# Mutating a minibinder against HxlR

How does a small protein hold a surface where arginine and lysine lie beside nonpolar side chains? Charged groups need partners to replace the water they lose, while greasy ones need a close fit. That is the problem posed by this site on HxlR, a bacterial HTH-type transcriptional activator.

Target sequence: MSVPCPGKPVRGSKSGVPIMALFDILGKNWAMGIIWNLQEGSSTFRELQKRCESISPTILNTRIKELREVDIVERTNDGYQLTTRGKELMELLRPFGEWSRTWSKEVFNYSKPLDN

Starting binder, 94 residues: GSISYSEADAAIDQEVHAYVAEHELDVDADELAMILFAMFDKFKAQNGIEEEITDEQFEEFTKMVGVELYKIEQAKTPEEAAAQMEALKAYALN

Backbone model:
């Protein structure tokens, strides 16, 4: 199982520039979605499956392992949760939520009645 | 009686990790748990189980699981264990 690693070839950077390594990790299917869905607290594998609608169990398992390997997600007795580093990353992603709501309304004329 | 799906899911996860540790299986416990969750979903679909599972039905499922875990435990080489895991995964996800 090969996880993008700074200092080694990654998508967009043969030398492995840290930002491109991070983009390579986050650009994998469901990587950012898992981080996003863990912002509310710990979740078991099955709870994440439910929250991440239509994710295959194989993809979910692989993404969780990769996110654990890079210290963004950790396993506890209560399931999976964001590490301290993962929470810091999630806070940097949180403004995407506000941005996306405006973008959705202005470009697609879509506003979800209940934004939970 | 019966148990909820969340109770069943928790039991599956706990038992898999305990079994792998106790029997010193050379397999990834999280991957095996994922496979068994998929098997459980398949079992529920095949038996028309929609909301809760009876203790008898869950016991039937755990007996199926026991047979598959025993096959993995009896593998004579790492290659055989990996093949058994892949076969079980293919069954569970198909």
């Amino acid at each position: 199982m090969s996880v993008p690693c700074p200092g080694k070839p990654v998508r967009g950077s043969k030398s492995g520039v840290p930002i491109m390594a991070l983009f390579d990790i986050l650009g994998k299917n469901w990587a950012m979605g898992i981080i996003w869905n863990l912002q509310e607290g710990s979740s078991t594998f099955r709870e994440l499956q439910k929250r991440c609608e239509s994710i295959s169990p194989t993809i979910l398992n692989t993404r969780i392992k990769e996110l654990r390997e890079v210290d963004i997600v950790e396993r506890t007795n209560d399931g999976y949760q964001l590490t301290t580093r993962g929470k810091e990353l999630m806070e940097l992603l949180r403004p995407f939520g506000e941005w996306s709501r405006t973008w959705s309304k202005e470009v697609f004329n879509y506003s979800k009645p209940l934004d939970n | 009686g019966s148990i909820s799906y969340s109770e069943a899911d928790a039991a599956i996860d706990q038992e898999v990790h305990a079994y792998v540790a106790e029997h010193e299986l050379d397999v990834d416990a999280d991957e095996l748990a994922m496979i068994l969750f998929a098997m459980f979903d398949k079992f529920k679909a095949q038996n028309g189980i929609e909301e809760e599972i009876t203790d008898e039905q869950f016991e039937e499922f755990t007996k199926m699981v026991g047979v598959e875990l025993y096959k993995i435990e009896q593998a004579k080489t790492p290659e055989e264990a990996a093949a058994q895991m892949e076969a079980l995964k293919a069954y569970a996800l198909n």

All structures and outcomes here are computed, so real binding may differ. Each round mutates the best binder so far, called the reference, and is judged against it.

## Round 1: p.Asp9Tyr and p.Asp41Tyr

What happens when aspartates in helices 1 and 2 become tyrosines?

Result: Predicted affinity is far lower. Both aspartates form salt bridges with target Arg46, which neutral tyrosine cannot do. The variant has no reliable placement, so its contacts are unknown.

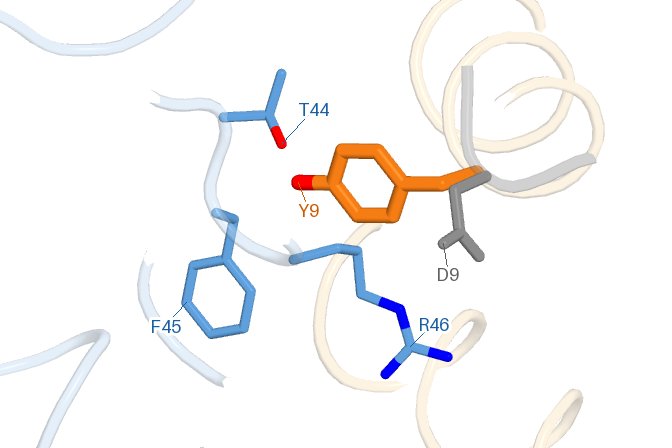
Overlay of p.Asp9Tyr on the reference pose near target Arg46, with the old side chain gray, the new orange and target residues blue. In every panel, a dashed line is a polar contact in that particular model; some don't hold up in repeat predictions, and the text doesn't count them.

## Round 2: p.Asp13Gln and p.Met34Thr

How do glutamine in helix 1 and threonine in helix 2 fare?

Result: The calculation strongly disfavors them. Asp13 pairs with target Arg75, and Met34 rests against target Phe45, Pro57 and Asn61. Losing either charge or reach could explain why the binder finds no dependable position.

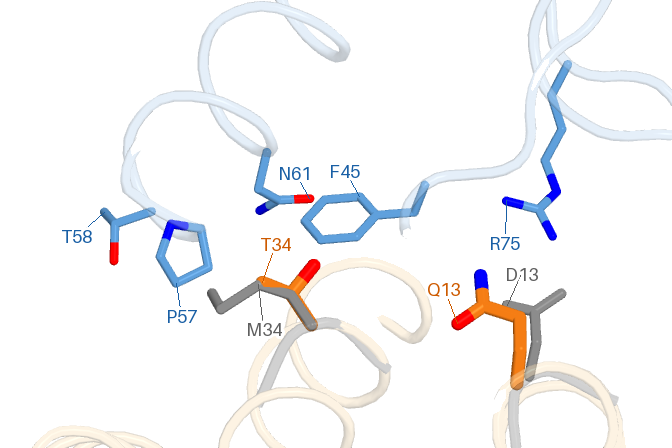
Overlay of p.Asp13Gln and p.Met34Thr on the reference pose, with target Phe45, Pro57 and Arg75.

## Round 3: p.Asp28Glu and p.Leu93Phe

What if two residues grow but keep their character?

Result: The pair is predicted to diminish binding sharply. Loop residue Asp28 bridges to target Lys65, and Leu93 in helix 4 meets target Pro57. Either site may be sensitive to size, though the variant's placement is too uncertain to tell.

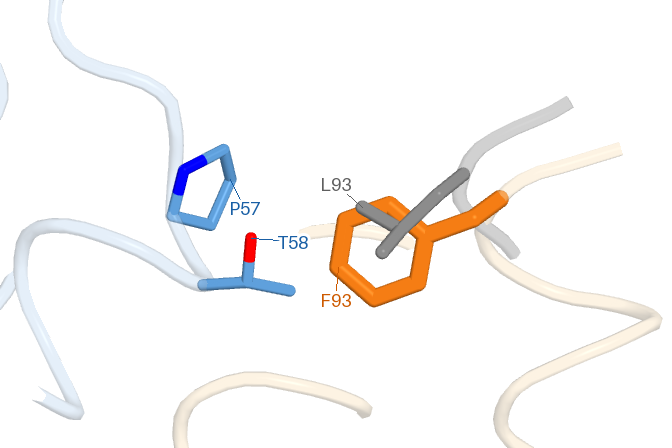
The p.Leu93Phe site with target Pro57 and Thr58.

## Round 4: p.Lys44Glu

What does reversing a charge in helix 2 do?

Result: Predicted affinity falls steeply, and no credible complex emerges. Lys44 sits near the similarly positive target Arg46, so an acid looks suitable. The contacts do not explain this outcome.

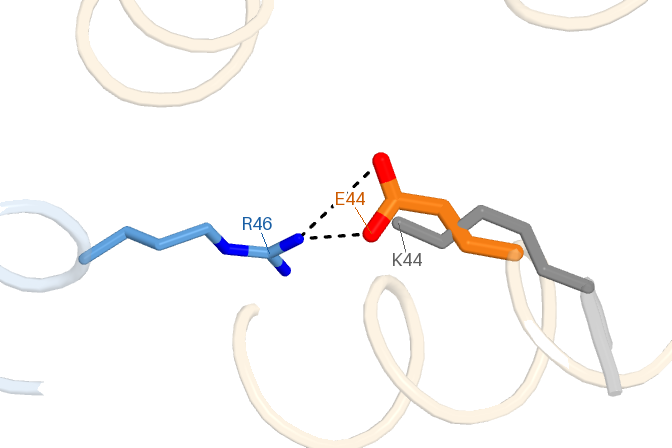
The p.Lys44Glu site with target Arg46.

## Round 5: p.His17Gln and p.Asp28Trp

How about glutamine in helix 1 and tryptophan in the loop?

Result: This variant is heavily disfavored by the calculation and cannot be placed with confidence. His17 only grazes target Arg75, whereas Asp28 pairs with target Lys65. Losing that salt bridge is a plausible but unproven cause.

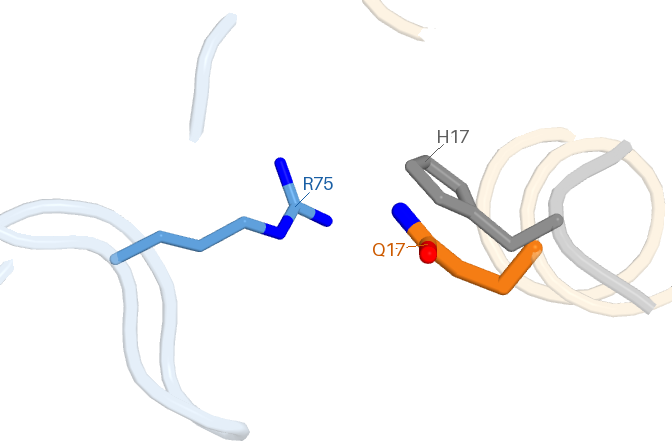
Overlay of p.His17Gln on the reference pose, with target Arg75.

## Round 6: p.Glu31Asp

Does shortening an acid in helix 2 matter?

Result: It is predicted to boost binding, and this design becomes the reference. Asp31 keeps the glutamate's salt bridge with target Lys65 and adds a hydrogen bond to target Asn61. The shorter side chain probably positions its carboxylate to serve both.

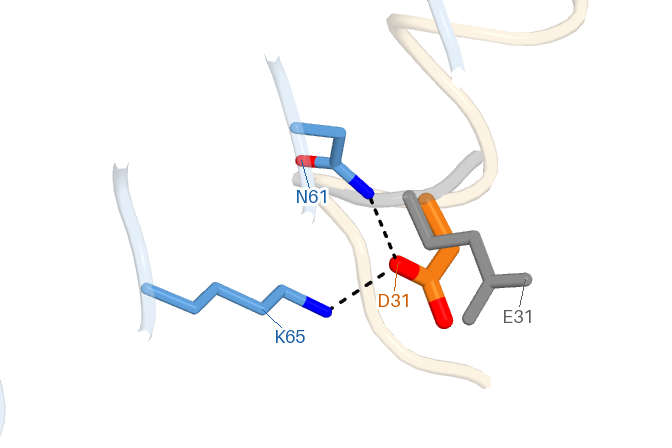
The p.Glu31Asp site with target Asn61 and Lys65.

## Round 7: p.Asp28Asn and p.Asp30Tyr

What follows when two nearby acids turn neutral?

Result: Predicted affinity is much lower, with no trustworthy binding geometry. Asp28 pairs with target Lys65, and Asp30 in helix 2 with target Arg68 and Arg75. The replacements can hydrogen-bond but presumably cannot offset so much positive charge.

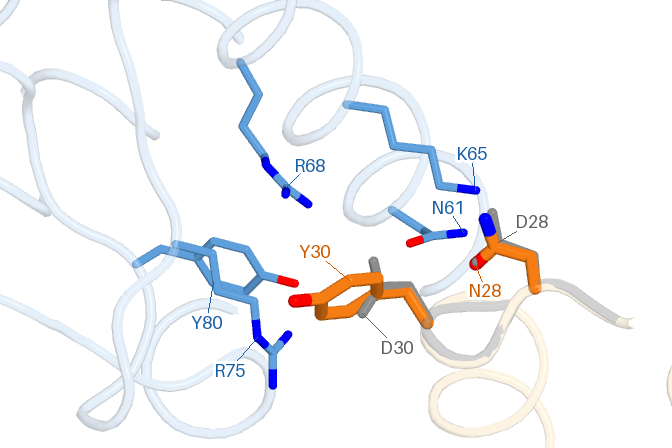
Overlay of p.Asp28Asn and p.Asp30Tyr on the reference pose, with target Lys65, Arg68 and Arg75.

## Round 8: p.Asp9Glu and p.Asp30Pro

And a longer acid in helix 1, with proline in helix 2?

Result: The calculation strongly disfavors the combination, leaving its placement unresolved. Glu9 retains the charge that Asp9 offers target Arg46. Proline removes Asp30's charge and may disturb the helix, making it the likelier cause, though neither mutation is tested alone.

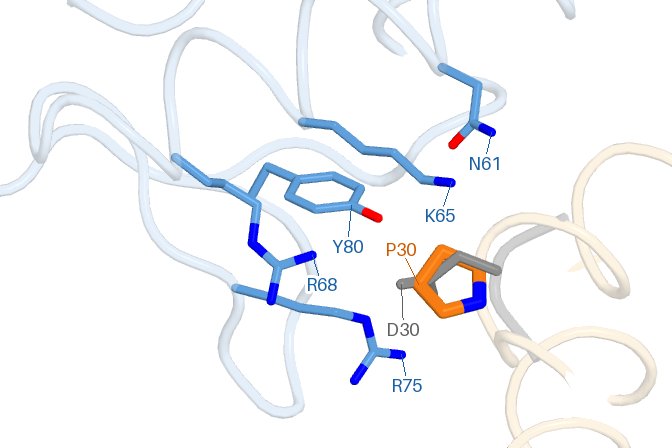
The p.Asp30Pro site with target Lys65, Arg68 and Arg75.

## Round 9: p.Met34Tyr

How does an aromatic ring compare with methionine in helix 2?

Result: Predicted affinity is essentially unchanged, so Met34 stays. Tyrosine keeps the contacts with target Phe45, Pro57 and Asn61 and also reaches Thr58. The patch apparently accepts a larger side chain without rewarding it.

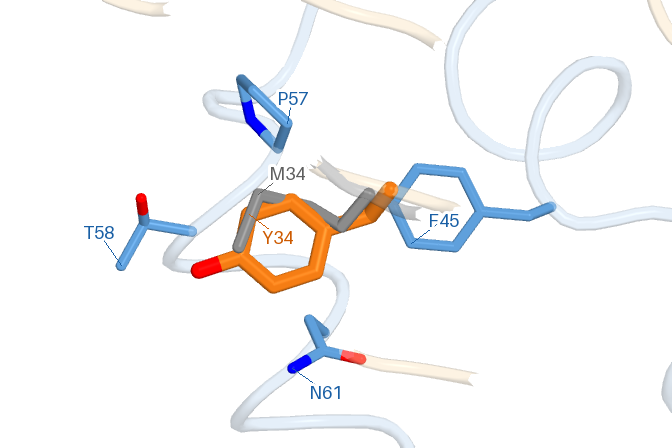
The p.Met34Tyr site with target Phe45, Pro57, Thr58 and Asn61.

## Round 10: p.Phe37Leu and p.Lys44Glu

What if a smaller hydrophobe accompanies the charge reversal in helix 2?

Result: Predicted affinity is far higher, and both mutations enter the reference. Leu37, like phenylalanine, lies against target Phe45 and Arg46, while Glu44 replaces a like-charge encounter with a salt bridge to that arginine. Binder Asp9 gains a hydrogen bond to target Thr44, and binder Gln14 one to the backbone of target Asn77. Binder Asp30 loses its bridge to target Arg75.

Recall that p.Lys44Glu alone is strongly disfavored in round 4, before Asp31 is present. Leucine may let the helices settle differently, but neither mutation earns sole credit.

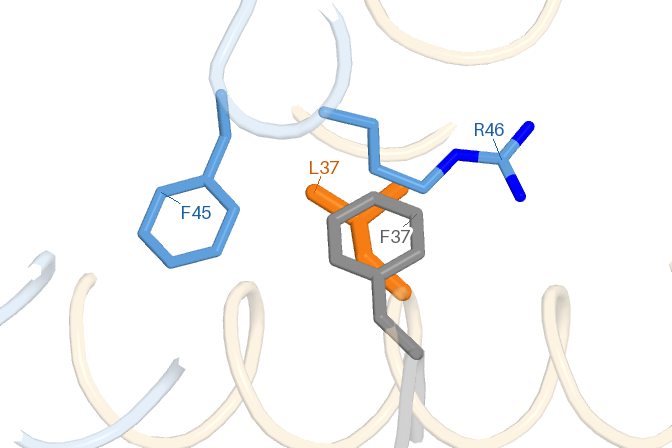
The p.Phe37Leu site with target Phe45 and Arg46.

## Round 11: p.Asp31Glu and p.Phe40Tyr

What comes of restoring glutamate and adding a ring hydroxyl in helix 2?

Result: The pair is predicted to diminish binding greatly, and no reliable complex forms. Asp31 engages target Asn61 and Lys65, while Phe40 leans on target Arg46. Reversing round 6 may cost the hydrogen bond, but tyrosine could also contribute.

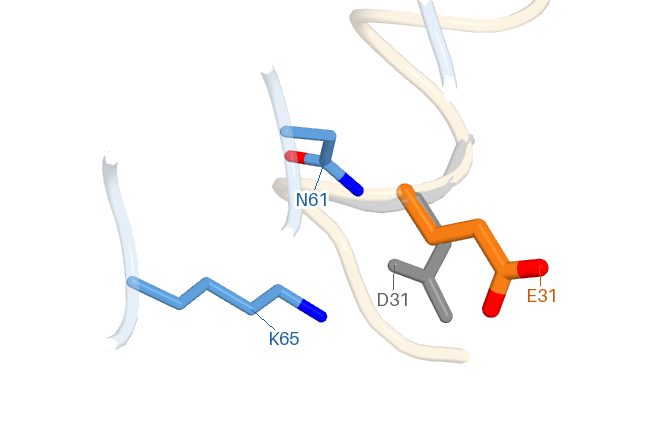
Overlay of p.Asp31Glu on the reference pose, with target Asn61 and Lys65.

## Round 12: p.His17Arg

What does arginine do in helix 1?

Result: The calculation is about indifferent, and His17 stays. Histidine now hydrogen-bonds to target Arg75. Arginine still touches that residue but bonds to target Tyr80 instead, and binder Tyr5 gains contact with target Arg46. Repulsion from target Arg68 and Arg75 may cancel any benefit.

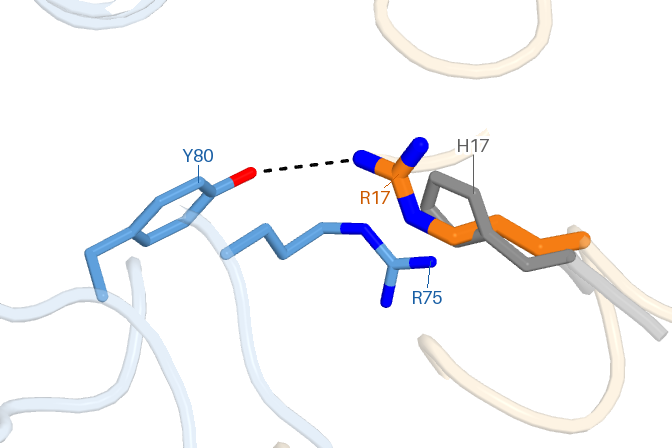
The p.His17Arg site with target Arg75 and Tyr80.

## Round 13: p.Asp13Tyr

How does a ring compare with an acid in helix 1?

Result: Predicted affinity is lower. Tyr13 lies against target Arg75 but gives up the salt bridge, and binder His17 loses its hold on the same arginine. Surface contact seems a poor substitute for charge pairing here.

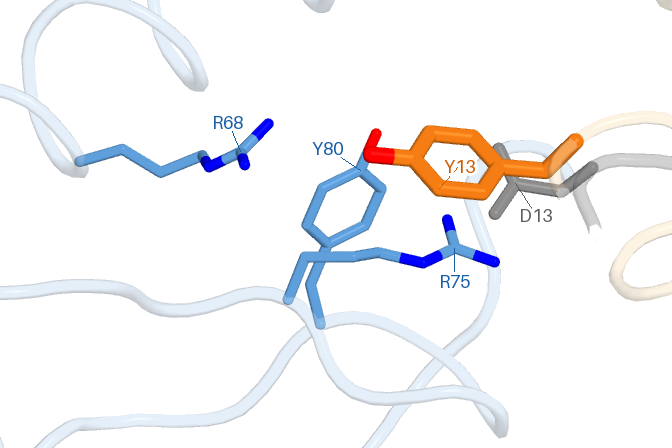
The p.Asp13Tyr site with target Arg68, Arg75 and Tyr80.

## Round 14: p.Ser6Gln and p.Phe40Trp

What about larger side chains in helices 1 and 2?

Result: The calculation disfavors them. Gln6 adds a hydrogen bond to serine's contact with target Glu47. Trp40 still meets target Arg46, which binder Tyr5 now touches too. These contacts leave the decline unexplained.

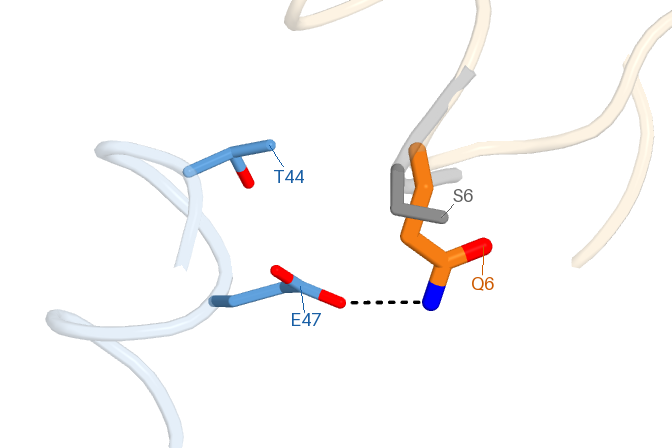
The p.Ser6Gln site with target Thr44 and Glu47.

## Round 15: p.Ala10Val

Does a branched side chain in helix 1 make a difference?

Result: Predicted affinity holds about level, so Ala10 stays. Alanine brushes target Thr44 and Asn77, whereas valine meets target Asp78, and binder Tyr5 reaches target Arg46. A greasy group probably gains little beside a carboxylate.

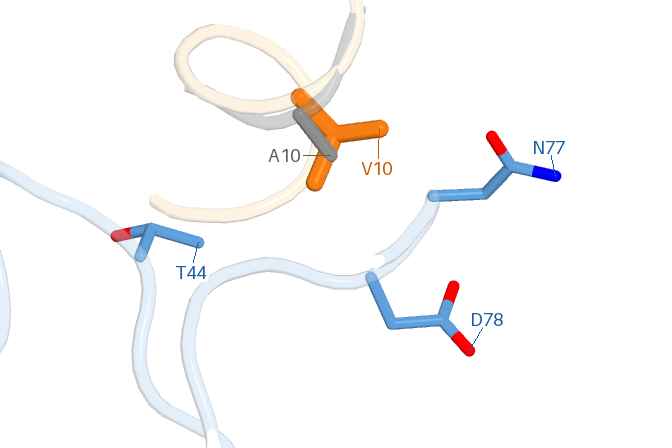
The p.Ala10Val site with target Thr44, Asn77 and Asp78.

## Round 16: p.Gln14Leu and p.Phe40Trp

What if the same tryptophan comes with leucine in helix 1?

Result: This pair is predicted to diminish binding severely. Trp40 keeps contact with target Arg46, but Leu14 cannot make glutamine's hydrogen bond to the backbone of target Asn77 and scarcely reaches it. The larger drop than in round 14 suggests that bond matters.

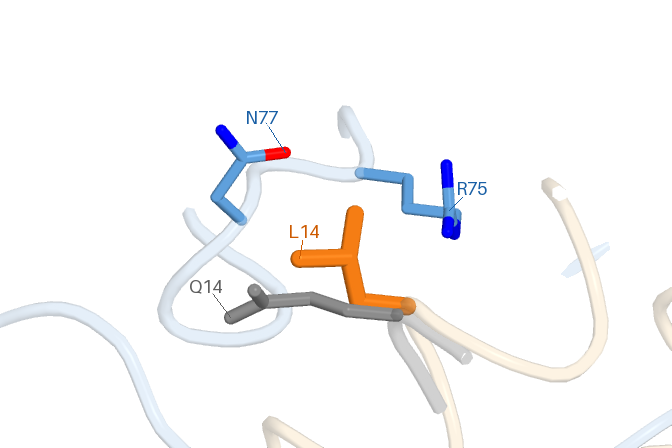
The p.Gln14Leu site with target Arg75 and Asn77.

## Round 17: p.Gln14Tyr and p.Met34Asp

How do tyrosine in helix 1 and aspartate in helix 2 fare?

Result: Predicted affinity is far lower, and the binder's position is uncertain. Tyrosine replaces the amide that bonds to target Asn77, while aspartate puts charge where methionine covers target Phe45 and Pro57. Either could be costly.

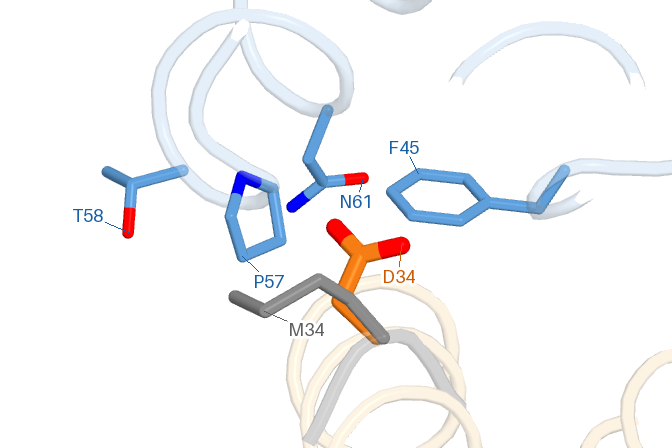
Overlay of p.Met34Asp on the reference pose, with target Phe45, Pro57, Thr58 and Asn61.

## The final design: p.Glu31Asp, p.Phe37Leu and p.Lys44Glu

The round 10 design is the best overall, with a confidently modelled interface and far higher predicted affinity than the start.

Final sequence: GSISYSEADAAIDQEVHAYVAEHELDVDADDLAMILLAMFDKFEAQNGIEEEITDEQFEEFTKMVGVELYKIEQAKTPEEAAAQMEALKAYALN

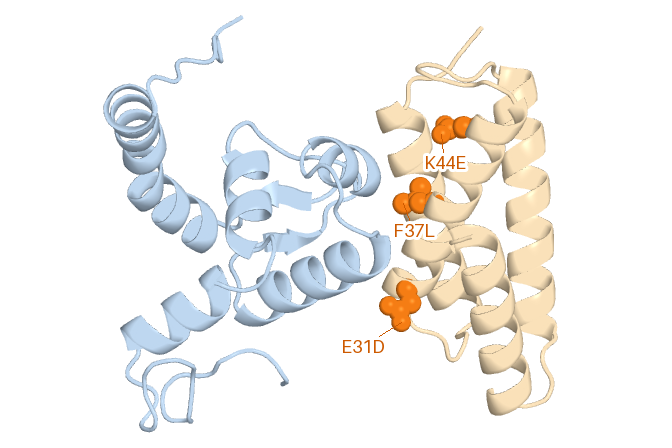
The final complex, with the target pale blue, the binder pale orange and the mutated side chains as orange spheres.

## What does HxlR want from a binder?

The predictions favor acids facing the target's positive charges: binder Asp9, Asp41 and Glu44 at target Arg46, Asp13 at Arg75, Asp30 at Arg68, and Asp28 and Asp31 at Lys65. At binder position 31 they prefer the short aspartate, which also bonds to target Asn61. Glu44 is favored only in the company of Leu37 and Asp31.

Around target Phe45, Pro57 and the stem of Arg46, the favored design offers nonpolar surface from binder Met34, Leu37, Phe40 and Leu93, with tyrosine tolerated at 34. Binder Gln14 and His17 supply hydrogen bonds to target Asn77 and Arg75.

The predictions argue against neutralizing the acids, replacing Gln14, enlarging Phe40, or putting a short polar residue at 34, although most of that evidence comes from paired mutations. Extra contacts alone do not reliably raise predicted affinity.